A protein surface that mixes charged and nonpolar side chains poses a double problem: a binder must cover the nonpolar patches without stranding the charges away from water. The site considered here, on a carbonic anhydrase from Chlamydiota, was such a surface, largely helical, with leucine and methionine among lysine, arginine and glutamate. The binder was a 126-residue nanobody.

Target: MTRIFFLLFLAIASLEAAQTPGEGLKRLQKGNKRFVDEALLHPDRTEERRLSLVEAQSPYAVIVTCSDSRVVPEVIFDEGLGDLFVIRVAGNVVGPTERESVEYAVDHLGPVIVVVMGHEKCGAVEAVIEGQIRDIPEIAAFIKPSVKEAKSMKSADLLRLSTELNALKMRALLLKSSIVDKKVRAKSIAVHAAFYNQQTGVVEFLGPVQK

Starting nanobody: QVQLQESGGGLVMTGGSLRLSCAVSGRDIDDLNTAWFRQAPGKEREFVSGMITAINRGYSADSVKDRFTISRDKTKNTVYLQMNSLKPEDTAVYYCAAASWFSIKILSEPDGMDYWGQGTQVTVSS

Modelled complex:
Amino acid sequence: MTRIFFLLFLAIASLEAAQTPGEGLKRLQKGNKRFVDEALLHPDRTEERRLSLVEAQSPYAVIVTCSDSRVVPEVIFDEGLGDLFVIRVAGNVVGPTERESVEYAVDHLGPVIVVVMGHEKCGAVEAVIEGQIRDIPEIAAFIKPSVKEAKSMKSADLLRLSTELNALKMRALLLKSSIVDKKVRAKSIAVHAAFYNQQTGVVEFLGPVQK
Amino acid sequence: QVQLQESGGGLVMTGGSLRLSCAVSGRDIDDLNTAWFRQAPGKEREFVSGMITAINRGYSADSVKDRFTISRDKTKNTVYLQMNSLKPEDTAVYYCAAASWFSIKILSEPDGMDYWGQGTQVTVSS
Repeated sequence: MTRIFFLLFLAIASLEAAQTPGEGLKRLQKGNKRFVDEALLHPDRTEERRLSLVEAQSPYAVIVTCSDSRVVPEVIFDEGLGDLFVIRVAGNVVGPTERESVEYAVDHLGPVIVVVMGHEKCGAVEAVIEGQIRDIPEIAAFIKPSVKEAKSMKSADLLRLSTELNALKMRALLLKSSIVDKKVRAKSIAVHAAFYNQQTGVVEFLGPVQK
Repeated sequence: QVQLQESGGGLVMTGGSLRLSCAVSGRDIDDLNTAWFRQAPGKEREFVSGMITAINRGYSADSVKDRFTISRDKTKNTVYLQMNSLKPEDTAVYYCAAASWFSIKILSEPDGMDYWGQGTQVTVSS
């Protein structure tokens, strides 16, 4: 067999190892490391992969993140077609429609990990800090408690702290879902909060890692 | 059942120091945000210091900034409040409080807390 066939086999075997929450976390972290190191594999992007997904999907991870054009989960985690179930909304908020999208994936598609990911220089969070919220009242309502708490902490980096707290509170909203809670209690999924640092490319996972 | 037990209160002279302890049972402190509140006679319960576990960050109210520091010891499942440069105005009952770290409520507000200790008296004399 050719070297091309051997390399494809190794990539597929590595990606298929995400059957537990811990394996899912490791897979996300390895993909992000390839992104940071400029060593992307570009997995799961072939015509064969695309055609294999016509009848069904089986993403290993659900990513709730910002709509910001600089935040592209499949690029940041070096994943391909069908690997991630992605929900993108300004400020990575978890309103009713975002919650239902996560619940659908968790209940029907078999992911092992859910990540709520904020990012550096988030415009929606910055707008709430500055009171520039006339055009985003629904999004702002979700972000305001985190900004209020961050202000009380007197942080030198209010925007970063607000963004981290927002991701943590949106994670907390997901954990209040009975559908999500049941899967977490069964240890079939873990729900994380994270922060994407645009200067380094690193996704920093917040809080204790569930195993 | 989460239970919080404060200790280390007492009488201390102005300028002195105390360390309050809050032993936590029924839950790992890594699963909780924790805070200290205090209540002087005739006053409302007020925030003193809080710890946001997920980012390992503590902060204190402006009135005690630079004098009081919250910390924790995972091996003893215990939260501490180190109180330095004590003043008569610091005389109060001090309460340990906790909420699940995934709570959407604000740590510095009493109604954001799920669990409360019984309190420990701190009296600062001149």

Numbering runs sequentially along each chain and follows no antibody scheme; every residue cited from 145 upward belongs to the target. However plausible, the structures and binding effects were all computed, not measured.

At the start, the binder's CDR2 loop lay against target M153, L165 and L168, while CDR3 reached from K148 to L175. Each step was compared with the best design so far, called the reference.

For the binder carrying Y59Q in CDR2 and K105Y in CDR3, predicted association was disfavored relative to the starting design. Y59 had rested on target S152 and M153, and K105 had made a backbone hydrogen bond to K169. The variant could not be placed reliably, so neither substitution could be singled out.

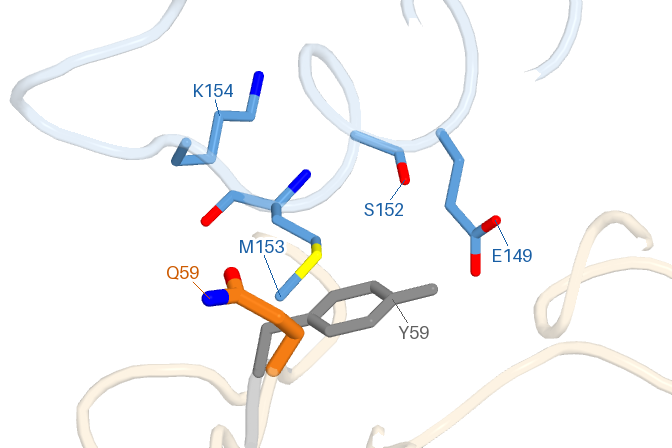
Y59Q is overlaid on the earlier pose near target S152 and M153, with the old side chain gray, the new one orange and target residues blue. In every panel, a dashed line is a polar contact in that particular model; the text goes by what most predictions agree on, which may be fewer bonds.

The L107Q variant, altered in CDR3, was predicted to bind about as strongly as the reference. A backbone hydrogen bond to target E149 faded to a glancing contact, while binder A54 gained packing against G207. Leucine was retained.

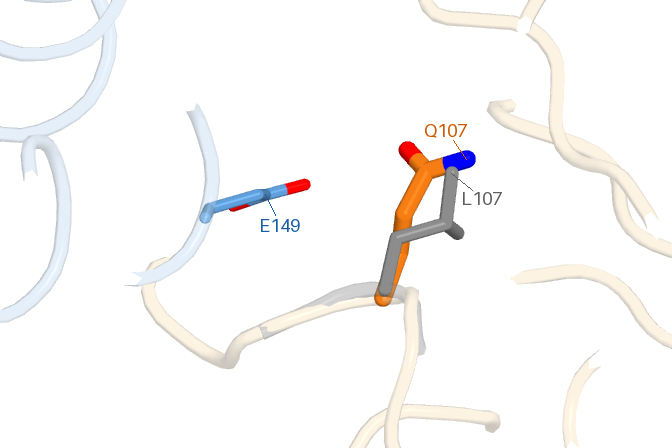
L107Q is shown beside target E149.

For S108T in CDR3, the prediction was greatly improved binding. Serine had made no steady contact, whereas threonine hydrogen-bonded to target S152 and packed against S152 and M153. Framework F47 also settled onto M153, although binder R57 left it. Threonine adds a methyl group while keeping the hydroxyl, which probably suited this half-polar, half-nonpolar patch. The variant became the reference.

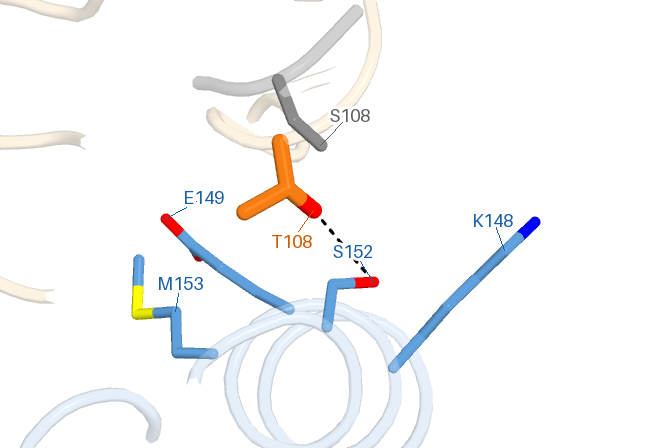
S108T is shown with target K148, E149, S152 and M153.

Adding A54S in CDR2 and K105R in CDR3 was expected to make binding much weaker. A54 had nestled against target L168, its backbone hydrogen-bonded to that of G207. A hydroxyl might fit poorly there, but without a dependable pose its effect could not be separated from that of K105R. Both were dropped.

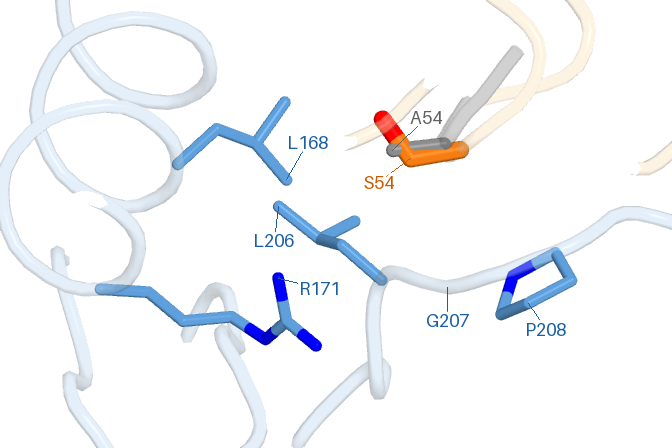
A54S is shown near target L168, L206 and G207.

F102N in CDR3 appeared to improve modelled binding. Phenylalanine had packed against target A172; the smaller asparagine only brushed A172 and L175. The contacts did not explain the gain, though a polar amide may suit a partly exposed position better than an aromatic ring. N102 joined T108 in the reference.

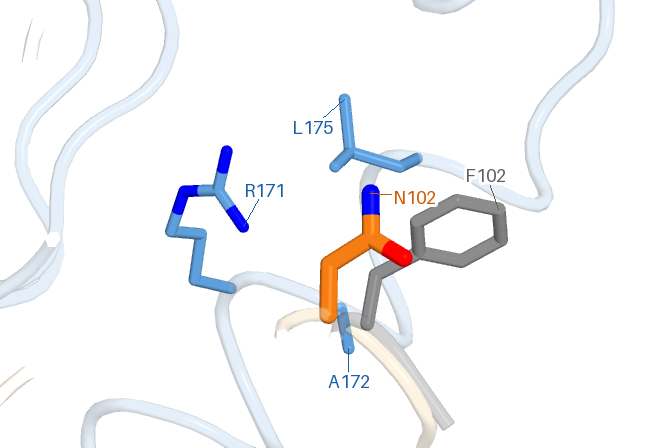
F102N is shown with target R171, A172 and L175.

According to the model, D30L in CDR1 with I52V in CDR2 likely had little effect on binding. Valine, one carbon smaller, preserved the packing on target M153 and L165. D30 had lacked a steady partner, and leucine merely grazed P208. Although framework D62 gained a salt bridge to K154, the reference stood.

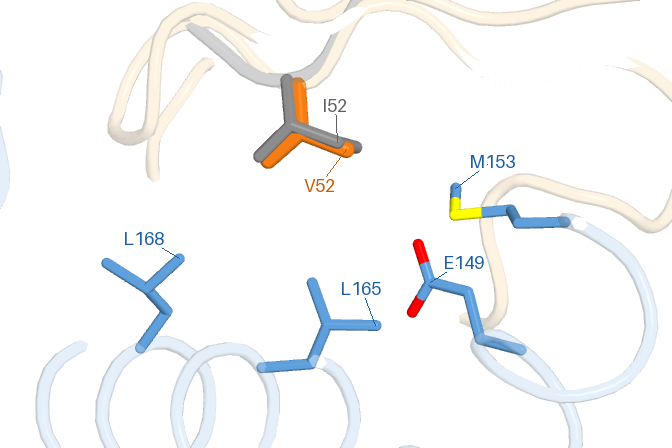
I52V is shown among target M153, L165 and L168.

With S103R in CDR3, computed association was strongly disfavored. Serine had lightly touched target K169 and A172; arginine skimmed only A172, and binder L107 gained contact with M153 as F47 lost it. A bulky residue here may have disturbed the seating of the loop. Serine stayed.

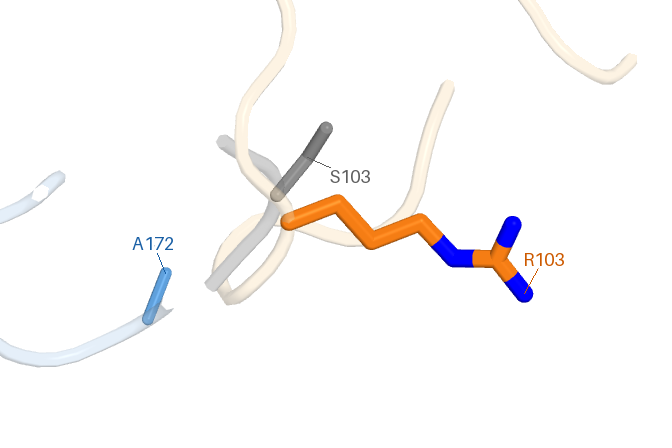
S103R is shown beside target A172.

The W101E variant, also in CDR3, probably bound about as strongly as the reference, by prediction. Tryptophan had lain against target R171 and P208. Glutamate instead formed a salt bridge with R171, to which binder N102 also hydrogen-bonded. Polar bonding apparently made up for the lost ring, but the substitution was not adopted.

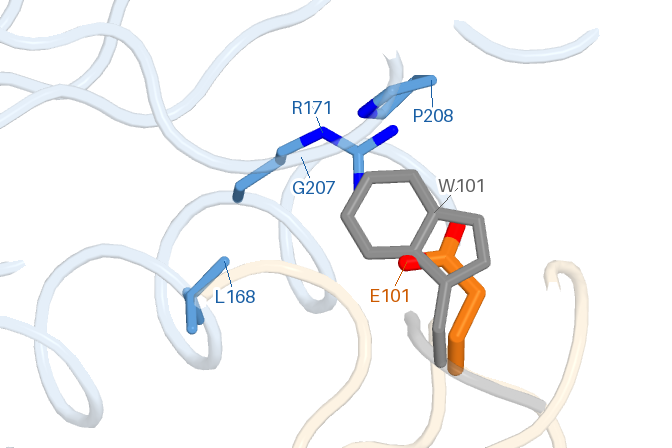
W101E is shown near target R171 and P208.

The step combining R57Y in CDR2 with I106M in CDR3 gave a prediction of greatly weakened binding. Tyrosine packed against target M153 and L161, removing a like-charge approach to R160 but sacrificing the salt bridge to E164. I106 had covered P145, K148 and E149, whereas the more flexible methionine held only E149. The whole pose shifted, leaving the blame unassigned, and both were discarded.

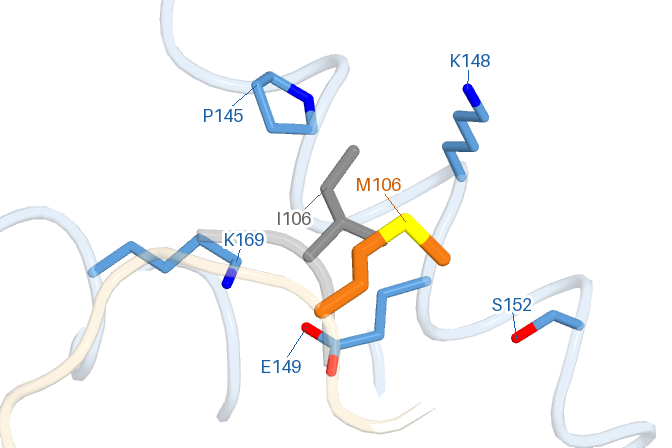
I106M is shown with target P145, K148 and E149.

Introducing I104A and L107I into CDR3 was expected to tighten binding. Alanine reduced the packing on target A172, L173 and K176 to faint contacts along that helix. At 107, leucine had packed on E149; isoleucine made a backbone hydrogen bond there and reached M153. Binder N102 gained a hydrogen bond to R171, while T108 lost its bond to S152. Fuller coverage of M153 was a plausible cause, but the credit belonged to the pair, and both entered the reference.

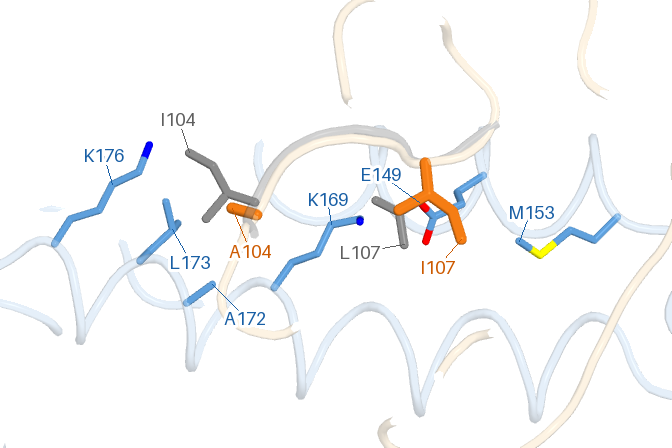
I104A and L107I are shown with target E149, M153, A172 and L173.

K105G with M113L, both in CDR3, appeared to leave computed binding about the same. Glycine kept the backbone hydrogen bond to target K169, an interaction that needs no binder side chain. Neither residue at 113 made steady contact. The pair was not carried forward.

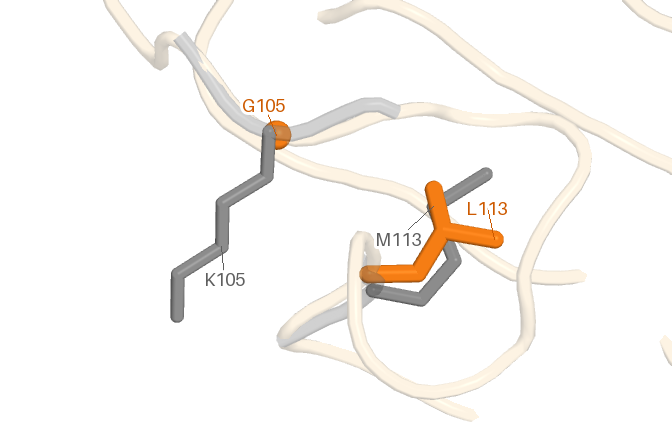
K105G and M113L are shown with no target residue near enough to draw.

The model indicated that G112A in CDR3 likely diminished binding severely. Neither residue steadily touched the target, so the contacts offered no explanation. Glycine permits backbone angles unfavorable to alanine, and the loop may have needed them. G112 remained.

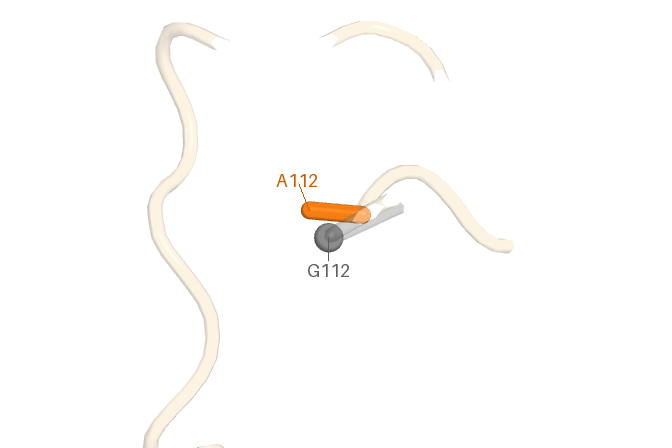
G112A is shown without target residues, none being close enough.

For the binder carrying N102R, predicted association was on par with the reference. Asparagine had hydrogen-bonded to target R171 and leaned on L175; arginine kept L175 and exchanged the hydrogen bond for a salt bridge with D181. This position seemed to accept quite different polar side chains, and asparagine was kept.

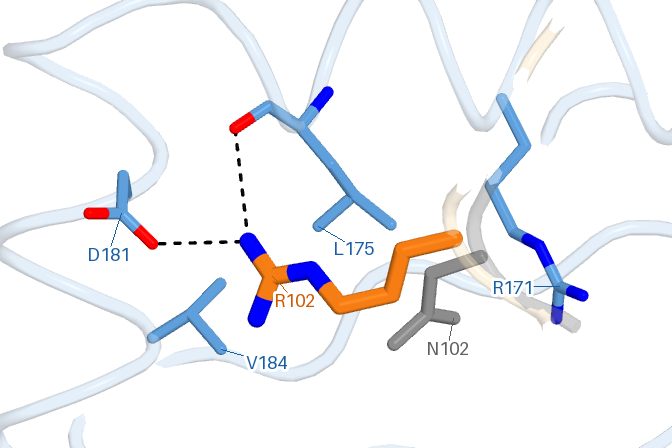
N102R is shown among target R171, L175 and D181.

The variant with Y59W and I106Y was predicted to bind far less strongly. Tryptophan kept target M153 and hydrogen-bonded to S152, but gave up S155 and L161. Tyrosine at 106 added K169 to the existing P145 and E149 contacts. Meanwhile binder F47 lost M153 and I52 lost L165, suggesting that one or both larger side chains disrupted neighboring packing. Neither was retained.

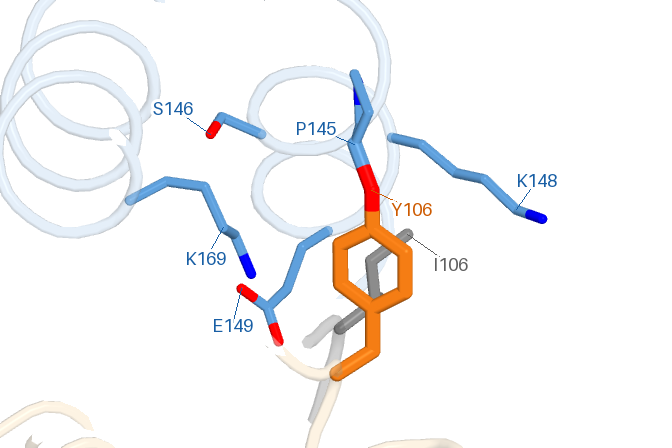
I106Y is shown with target P145, E149 and K169.

For the reversion T108S, the computed verdict was much weaker binding. Packing against target S152 and M153 dwindled to slight contact with E149 and S152, and binder F47 again left M153. Because the reference already lacked the hydrogen bond to S152, threonine's value probably lay in its methyl group and branched shape. T108 stayed.

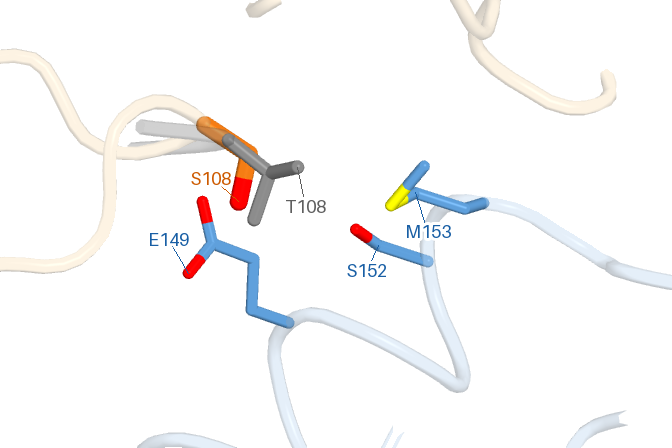
T108S is shown beside target E149, S152 and M153.

Adding S103Y was expected to weaken binding greatly. Like serine, tyrosine scarcely met target A172, yet binder F47 lost M153, N102 lost L175 and I106 lost P145. Since arginine had fared similarly, size seemed a likelier cause than charge. The reference was unchanged.

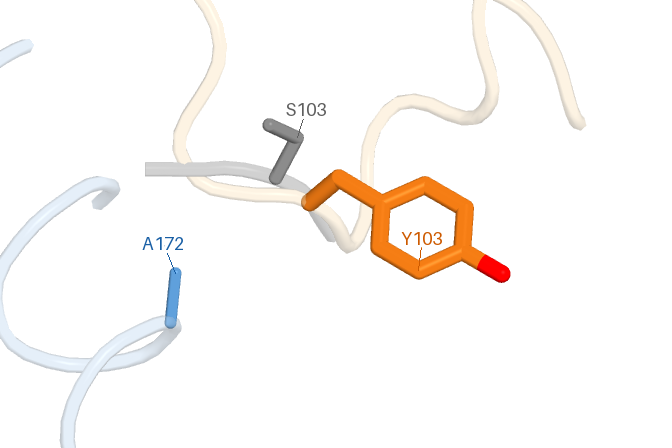
S103Y is shown next to target A172.

The best design overall carried F102N, I104A, L107I and S108T. It had a confidently modelled interface and was predicted to bind far better than the starting nanobody.

Final nanobody: QVQLQESGGGLVMTGGSLRLSCAVSGRDIDDLNTAWFRQAPGKEREFVSGMITAINRGYSADSVKDRFTISRDKTKNTVYLQMNSLKPEDTAVYYCAAASWNSAKIITEPDGMDYWGQGTQVTVSS

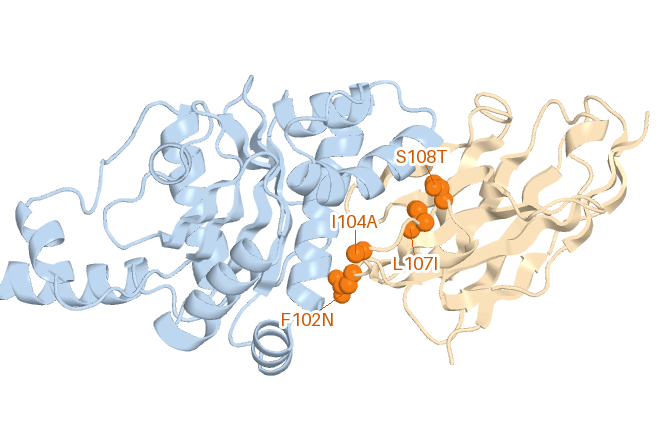
The final complex is shown with the target pale blue, the binder pale orange and the substituted side chains as orange spheres.

For this target, the predictions favored close nonpolar packing around M153, supplied by binder F47, I52, Y59, I107 and T108, with the clearest evidence for threonine at 108. Around that center, the favored design kept backbone hydrogen bonds from A54, K105 and I107 to target G207, K169 and E149, respectively, and salt bridges from R57 to E164 and from E109 to K148. Near target R171, position 102 favored a polar side chain, while 101 accepted either tryptophan or glutamate.

The predictions argued against bulk at binder position 103, alanine in place of G112 and serine at 108. They also suggested caution in replacing A54, R57, Y59 or I106, although these were changed only in paired substitutions. An added salt bridge did not by itself ensure better predicted binding; the largest gain came from a single well-placed methyl group.